# Antibody substitutions at a fibronectin type-III domain of receptor-type tyrosine-protein phosphatase S

A tryptophan on one strand of the target, contacted by both antibody chains, distinguished this site. The target was a fibronectin type-III domain of human receptor-type tyrosine-protein phosphatase S, and the binder was an antibody Fv, numbered sequentially along each chain.

Target sequence: SPKNFKVKMIMKTSVLLSWEFPDNYNSPTPYKIQYNGLTLDVDGRTTKKLITHLKPHTFYNFVLTNRGSSLGGLQQTVTAWTAFN

Starting design: VH: QVQLVQSGAEVKKPGSSVKVSCKASGGNFKYQPLSWVRQAPGQGLEYLGWIVALDDLTKYNEKFKGRVTITADKSTSTAYMELSSLRSEDTAVYYCARPAKLYGQEPGDLDYWGQGTMVTVSS VL: DVVMTQSPLSLPVTLGQPASISCRSSQSLTDSDGYTPLYWFQQRPGQSPRRLIYKASNRDSGVPDRFSGSGSGTDFTLKISRVEAEDVGVYYCMQASELILTFGQGTKLEIK

This is the structural model for those sequences.
């Protein structure tokens, strides 16, 4: 599973999320990011994703999981408030 | 339907610490920010800070930095506010508050309030 | 910190008459999109605070329509069209343009 899931940058309507590749990552698998009841597929060869079209001044939970693995045991979660002007 | 039930009144001596609890019912505790606000007798409301239990994200009013610690226990759906090095001016009712929404919460969403916990600091 | 200043601090009102409470912020609360995180709370004697108005002018669920909020930028007003006995208490404005919230000093409404 990916490591060190975190919020890298916060803007008014977007949030940049980042993570690190797992140790011994020989066969990359897709990830998914869930937020606000939505699910976003993410390429397993990437380490960041810009989440857009968010409301300003709003609280979000972001959950990162491996697409091909059991839920629960591999979830990582971060939270953020989108920015003000 | 959602209730925030706080621990009982406390009487403390100057220099000691107090830890007030706030137990949430109705689910969704770990996904929502929870705020602490206090009110000295006959005075106005003063914001202390907030926590999100899911990732222990916190922010404190700088007035209280170093003396206020906000924590949460996801397994019991309980938030805690600890104030150290108590002074007489810390005598107040302490409230917890949280949003009603599951999604799209905004910073000013103080929809549900606990009943308040009176903390009295006296010699 | 954003400083919130209310006036008057004490507001005696005859039952059935209108009441008006002013709140001013030390900096504009209205962003470029018109978003205005200004809130009004009521605290009846011996009770926890209750939100009345969110985002300057929106009444919360269950709040009587005699309460209205208005304003933008730095100047905001809470109005009660006809004061009833149950309206006795302290009213606070609150800003949420930052993640550490600040309240006005409160306006104590009394029936004279």
């Amino acid at each position: 599973s990916p490591k060190n899931f975190k919020v890298k940058m916060i803007m008014k309507t977007s949030v940049l999320l980042s993570w690190e590749f797992p140790d011994n990552y020989n066969s990359p698998t897709p990830y998914k990011i869930q937020y606000n009841g939505l699910t976003l597929d993410v390429d397993g060869r990437t380490t960041k994703k810009l989440i857009t079209h968010l409301k300003p001044h709003t609280f979000y939970n972001f959950v990162l999981t491996n697409r091909g693995s059991s839920l629960g045991g591999l979830q990582q979660t971060v939270t953020a408030w989108t920015a003000f002007n | 339907q959602v209730q925030l039930v706080q621990s009982g009144a406390e009487v403390k001596k100057p220099g000691s610490s107090v830890k007030v609890s706030c137990k949430a019912s109705g689910g969704n505790f770990k996904y929502q920010p929870l705020s602490w606000v206090r009110q000295a007798p006959g005075q106005g409301l003063e914001y202390l800070g907030w926590i999100v239990a899911l990732d222990d994200l916190t922010k404190y009013n700088e007035k209280f930095k170093g003396r206020v610690t906000i924590t949460a226990d996801k397994s019991t759906s309980t938030a805690y506010m600890e104030l150290s090095s108590l002074r007489s001016e810390d005598t107040a009712v302490y409230y917890c508050a949280r949003p009603a929404k599951l999604y799209g919460q905004e910073p000013g969403d103080l929809d549900y309030w606990g009943q308040g916990t009176m903390v009295t600091v006296s010699s | 910190d954003v400083v919130m200043t209310q006036s008057p601090l004490s507001l005696p009102v005859t039952l059935g008459q209108p009441a008006s409470i002013s709140c001013r912020s030390s900096q504009s609360l209205t962003d470029s999109d018109g978003y205005t995180p200004l809130y009004w709370f009521q605290q009846r004697p011996g009770q926890s605070p209750r939100r009345l108005i969110y985002k300057a002018s929106n009444r919360d669920s269950g709040v009587p329509d005699r309460f209205s909020g208005s304003g933008s930028g730095t100047d905001f007003t809470l109005k009660i069209s006809r004061v009833e006995a149950e309206d006795v208490g302290v009213y606070y404005c609150m800003q949420a343009s930052e993640l550490i919230l600040t309240f006005g000093q409160g306006t104590k409404l009394e029936i004279k």

In the starting design, that tryptophan, target W81, was surrounded by heavy P33, W50 and P107 and light L99. The heavy chain also covered target strand residues F59, N61, T77 and T79, while the light chain faced target loop residues K12, H57, F84 and N85. All structures were computed, and each change in binding was predicted from the variant's interface rather than measured.

## Heavy-chain loops along the target strands

Heavy D55->M / light S97->I ranked worse than the starting design. In CDR-H2, heavy D55 had hydrogen-bonded to both the backbone and side chain of target T79, whereas light S97 in CDR-L3 had only grazed target F84. The variant could not be placed reliably. Methionine is poorly suited to replace those hydrogen bonds, but the effects of the two substitutions could not be separated.

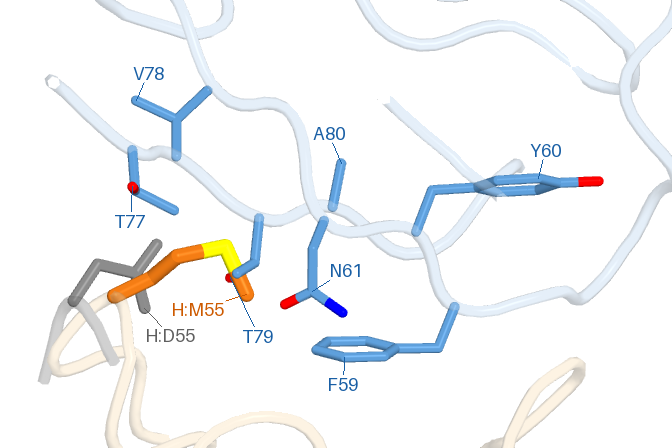
Heavy D55->M is overlaid on the earlier pose near target T77, V78 and T79, with the old side chain gray, the new one orange and target residues blue. Dashes in these pictures mark polar contacts in a single prediction; a bond that most other predictions lack is treated as absent in the text.

Heavy Q105->K, in CDR-H3, reduced predicted binding. The glutamine had rested against target F59, with a hydrogen bond joining their backbones. Lysine has the same backbone groups, so its charge or shape may have fitted poorly beside the aromatic ring, although no dependable pose was available to show this.

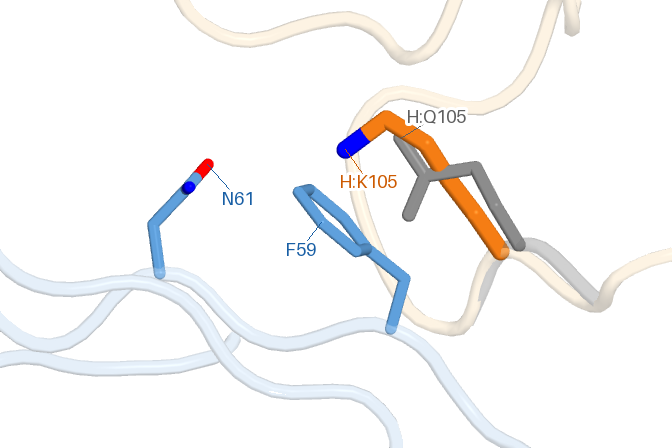
Heavy Q105->K is shown with target F59 and N61.

Predicted affinity was lower with heavy D55->F / light Y35->R. The pair removed the carboxylate that bonded to target T79 and the CDR-L1 ring that lay against target H57. The new contacts were uncertain, and either loss could have contributed.

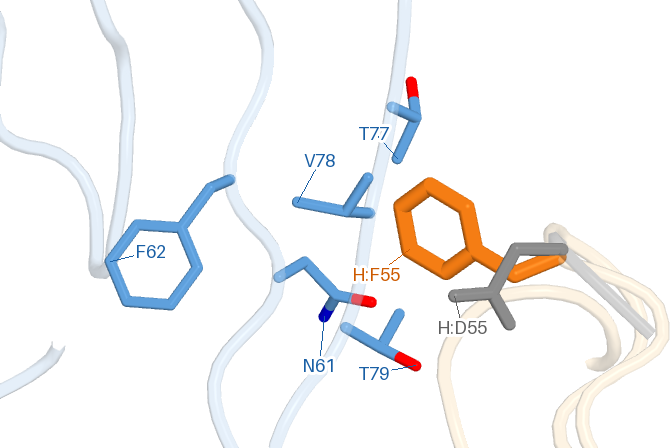
Heavy D55->F is overlaid on the earlier pose near target N61, T77 and T79.

Heavy D55->N alone ranked worse, leaving the starting design as the best design so far. The aspartate's hydrogen bonds to target T79 gave way to an unresolved arrangement. Asparagine is similar in size and can also form hydrogen bonds, so the position may have been sensitive to their exact geometry in this background.

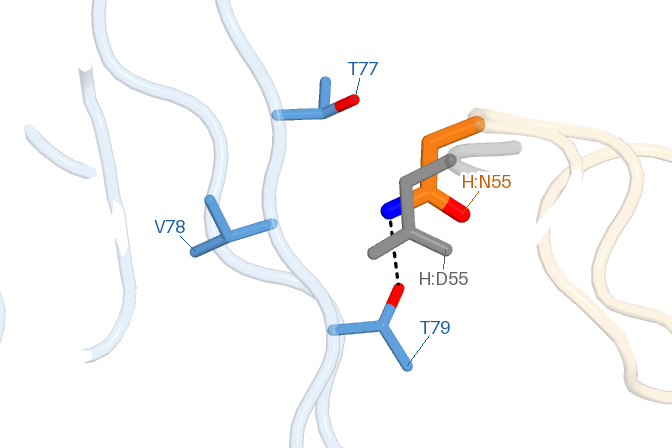
Heavy D55->N is shown beside target T77, V78 and T79.

## The light chain and the target loops

With light S97->R, predicted affinity increased greatly, and the substitution was carried forward. Where serine had scarcely reached target F84, arginine packed against it and added a backbone hydrogen bond with target H57. A contact between light D31 and target N85 was lost. Arginine's long side chain and flat guanidinium group can lie along an aromatic ring, which plausibly helped seat CDR-L3 against both target loops.

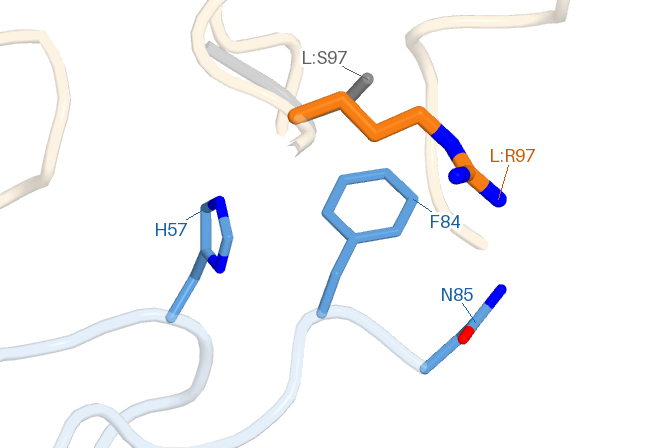
Light S97->R is shown with target H57, F84 and N85.

Light L29->V / light S32->A, both in CDR-L1, ranked far worse than the best design so far. Leucine and valine each made only marginal contact with target F84. Light S32, which by then hydrogen-bonded to target K12, became an alanine that merely brushed target N85. Elsewhere, light D31 regained target N85 and heavy D55 lost contact with target V78. The missing hydroxyl or altered support for the loop could have been responsible.

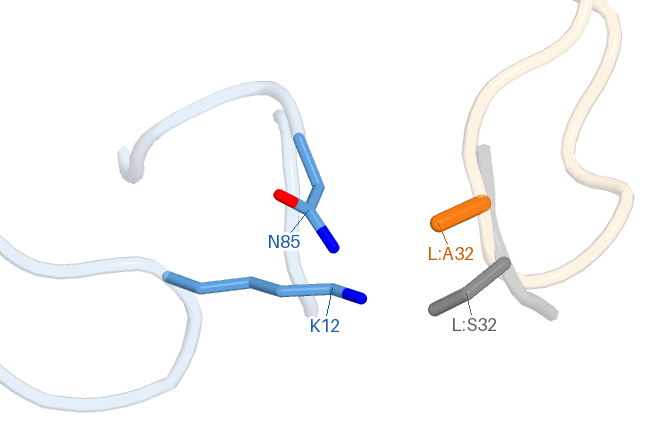
Light S32->A is shown with target K12 and N85.

Light D31->S improved predicted binding and was retained. The aspartate had formed a salt bridge with target K12 and touched target F84, and serine kept only the latter contact. A small neutral residue may have suited the edge of the phenyl ring better than a carboxylate, which is costly to shield from water.

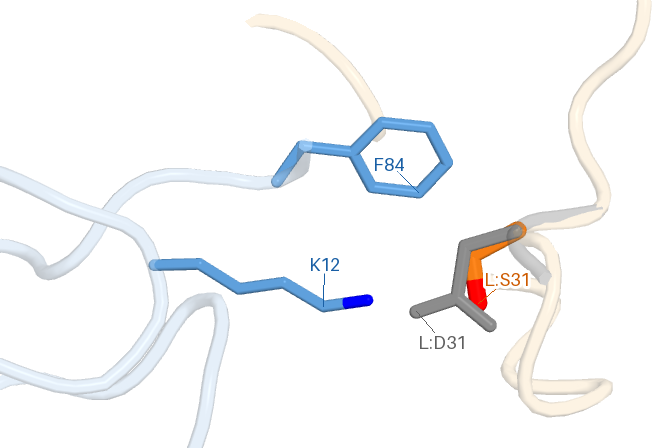
Light D31->S is shown with target K12 and F84.

For light D33->Y / light R97->Y, predicted affinity was much lower. Light D33 had supplied the remaining salt bridge to target K12, and light R97 had engaged target H57 and F84. The antibody adopted a different pose, in which light Y33 lay against target L54, K55 and P56 and bonded to the backbone of the first, while light Y97 met target H53. These contacts apparently did not compensate for the original arrangement, though neither tyrosine could be blamed alone.

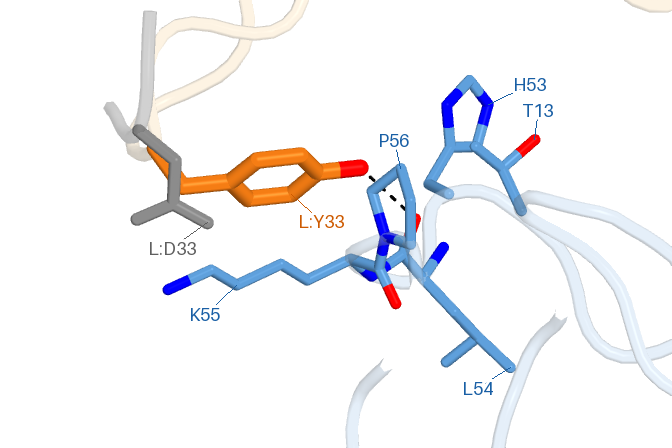
Light D33->Y is shown near target L54, K55 and P56, with the earlier binder overlaid on the new pose.

Light P37->F decreased predicted affinity. This CDR-L1 proline had contacted target F84, and phenylalanine reached both that residue and target H57, but light Y35 lost its contacts with the same two residues. The larger ring appeared to displace a useful neighbor. New hydrogen bonds from light S32 to target K12 and N85, and a contact between heavy Y103 and target G37, did not offset the change.

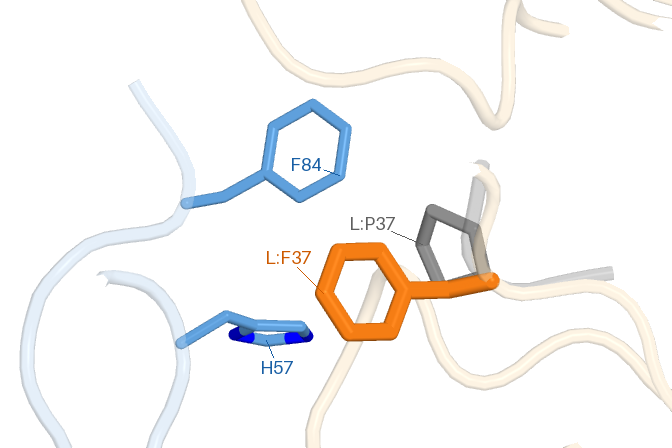
Light P37->F is shown with target H57 and F84.

## The target strand from T77 to W81

Predicted binding was essentially unchanged by light L99->T, which was not adopted. Both side chains at this CDR-L3 position sat against target W81, and light S32 gained a hydrogen bond to target K12. This side of the tryptophan seemed to tolerate a smaller, more polar partner.

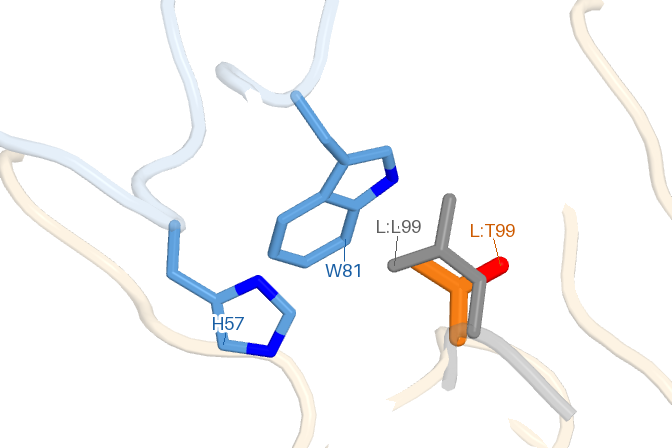
Light L99->T is shown with target H57 and W81.

Heavy D55->S ranked about level with the best design so far, and the aspartate stayed. Serine kept a hydrogen bond to target T79 but gave up the bond to its backbone and the packing against target V78 and T79. Meanwhile, heavy L57 reached target T79, heavy Y103 reached target G37, and heavy Y31 formed a backbone hydrogen bond with target N61. These gains may have balanced the losses, and a negative charge was evidently dispensable in this background.

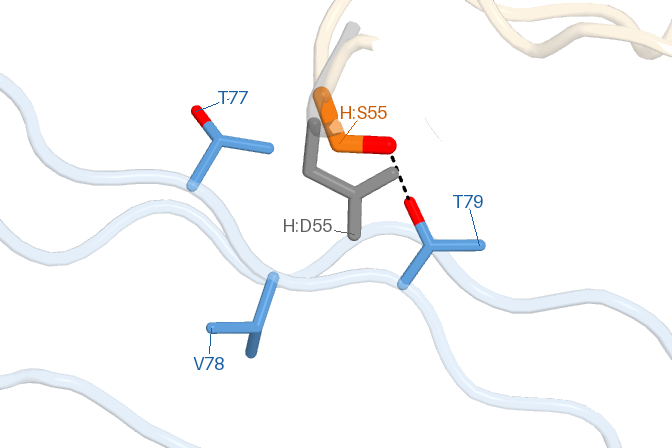
Heavy D55->S is shown beside target T77, V78 and T79.

Heavy L54->V / heavy Y103->L gave higher predicted affinity, and both substitutions were carried forward. In CDR-H2, leucine had spanned target N61, T77 and T79, whereas valine touched only T77. In CDR-H3, the tyrosine's packing against target N36 dwindled to a glancing contact, while heavy Y31 in CDR-H1 came to rest on target N61. Smaller side chains may have let the loops settle more comfortably, but the contacts did not clearly explain the gain or assign it to either substitution.

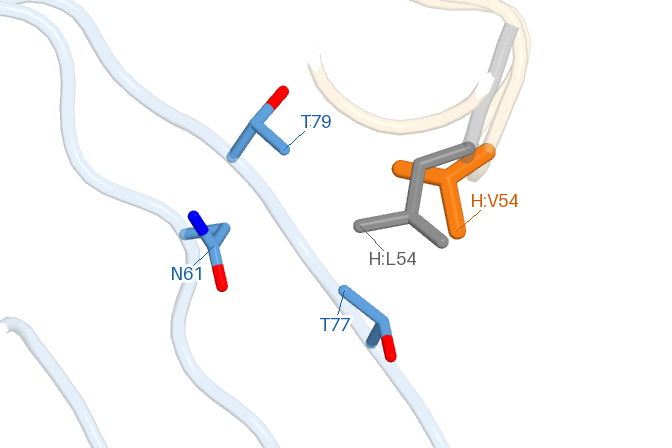
Heavy L54->V is shown with target N61, T77 and T79.

## Packing around target F84, T79 and F59

Light S31->F sharply reduced predicted binding. Serine had sat against target F84, but the phenylalanine met target T29 in a different pose of the antibody. The original space probably could not accommodate a bulky ring, consistent with a preference for a small neutral residue there.

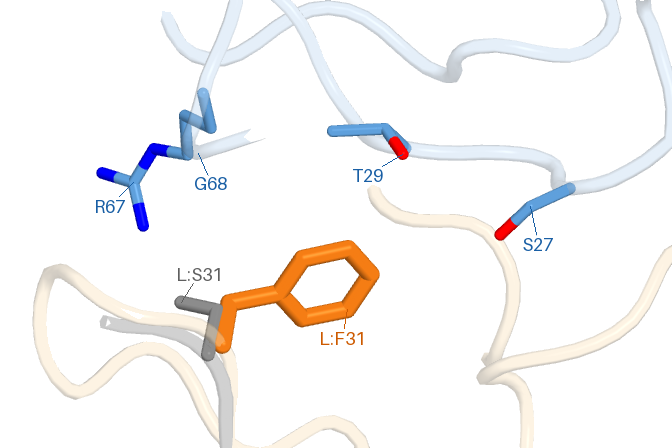
Light S31->F is shown near target S27, T29 and R67, with the earlier binder overlaid on the new pose.

The variant heavy D55->E / light T30->S ranked worse. Glutamate reproduced the aspartate's packing and hydrogen bonds at target V78 and T79, and serine, like threonine, remained at the fringe of target F84. Heavy L103 gained contact with target N36. The contacts therefore did not account for the decline, although fitting a longer acid into the same bonds may have carried a cost.

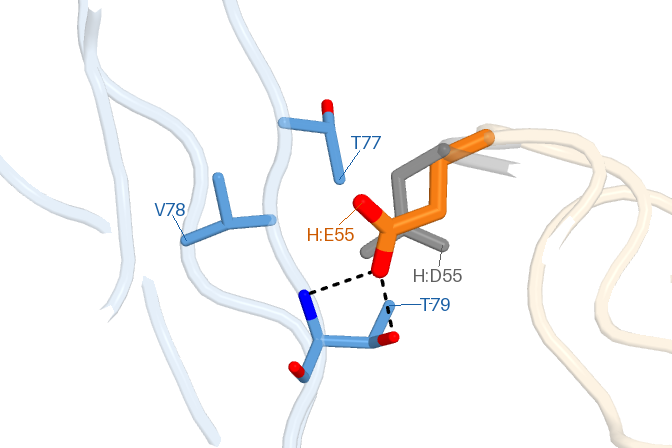
Heavy D55->E is shown beside target T77, V78 and T79.

Predicted affinity decreased steeply with light R97->M. Arginine had provided packing against target F84 and a backbone hydrogen bond with target H57, and the methionine variant had no trustworthy placement. Taken with the earlier serine, this suggested that a long side chain alone was insufficient and that the guanidinium group's shape or charge mattered.

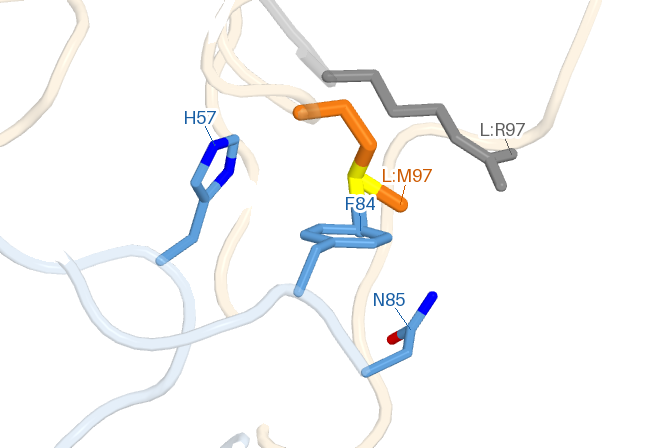
Light R97->M is shown with target H57, F84 and N85.

Heavy V52->L ranked far worse. The CDR-H2 valine had fitted against target F59 and T79, while the leucine's contacts could not be established. Because both residues are hydrophobic, the likely difficulty was leucine's extra length and different branching in a closely packed spot.

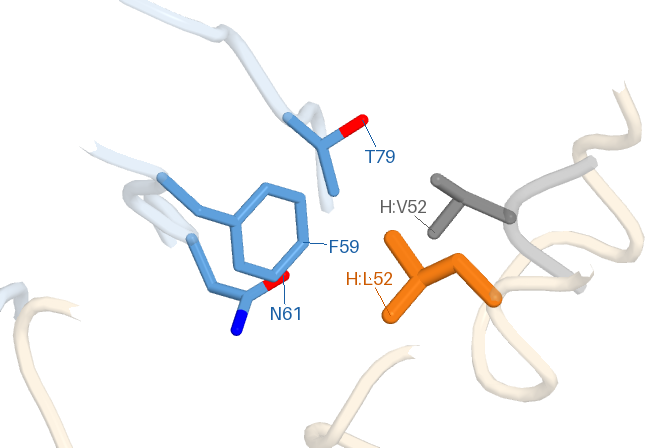
Heavy V52->L is shown with target F59, N61 and T79.

With heavy E106->P / light S31->K, predicted binding was greatly reduced. Heavy E106 had only skimmed target H57 and W81, and light S31 had contacted target F84. No reliable complex emerged for the variant. Proline could have distorted CDR-H3 between the contact residues heavy Q105 and P107, or lysine could have crowded target F84, but neither was tested alone.

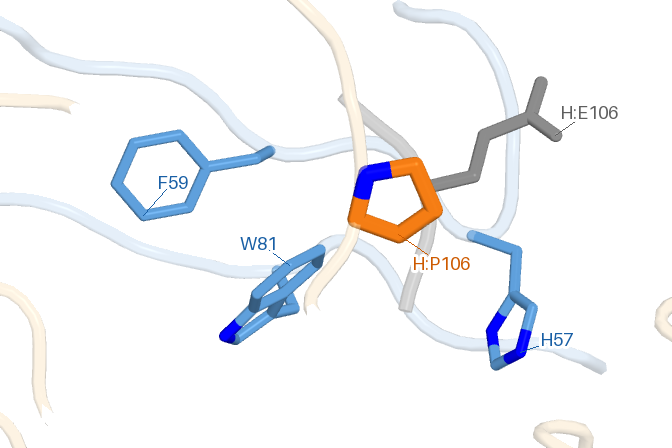
Heavy E106->P is overlaid on the earlier pose near target H57, F59 and W81.

## The interface as a whole

The best design overall carried heavy L54->V / heavy Y103->L / light D31->S / light S97->R. It ranked far better than the starting design, and its interface was predicted with confidence.

Final design: VH: QVQLVQSGAEVKKPGSSVKVSCKASGGNFKYQPLSWVRQAPGQGLEYLGWIVAVDDLTKYNEKFKGRVTITADKSTSTAYMELSSLRSEDTAVYYCARPAKLLGQEPGDLDYWGQGTMVTVSS VL: DVVMTQSPLSLPVTLGQPASISCRSSQSLTSSDGYTPLYWFQQRPGQSPRRLIYKASNRDSGVPDRFSGSGSGTDFTLKISRVEAEDVGVYYCMQARELILTFGQGTKLEIK

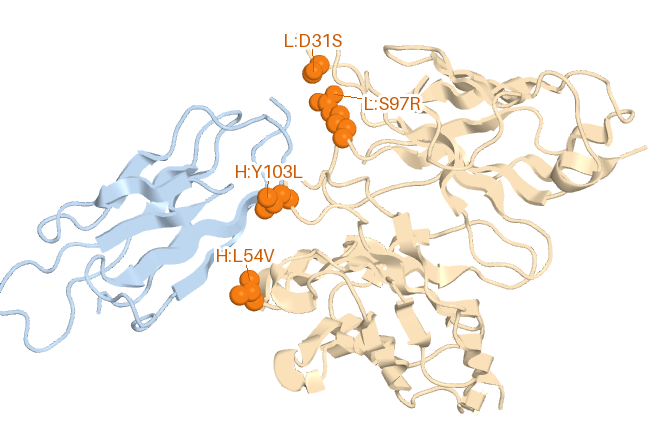
The final complex is shown with the target pale blue, the binder pale orange and the side chains that differ from the start as orange spheres.

The predictions favored a binder that fitted closely around the target's aromatic residues. Heavy P33, W50 and P107 and light L99 enclosed target W81, with threonine tolerated at light 99. Target F59 was covered by heavy P33, V52 and Q105, where valine was preferred to leucine and glutamine to lysine. At target H57 and F84, the clearest preference was for arginine at light 97, supported by a small neutral residue at light 31 and by proline at light 37, which appeared to leave room for light Y35.

Along the strand, target T79 was best matched by a short hydrogen-bonding residue at heavy 55, either aspartate or, in the background tested, serine. Asparagine was not an equivalent replacement. Valine at heavy 54 and leucine at heavy 103 were favored as a pair. The predictions argued against added bulk at heavy 52, light 31 and light 37, and against replacing the arginine at light 97. They also gave no reason to pursue extra contacts for their own sake, since giving up a salt bridge at light 31 accompanied higher predicted affinity.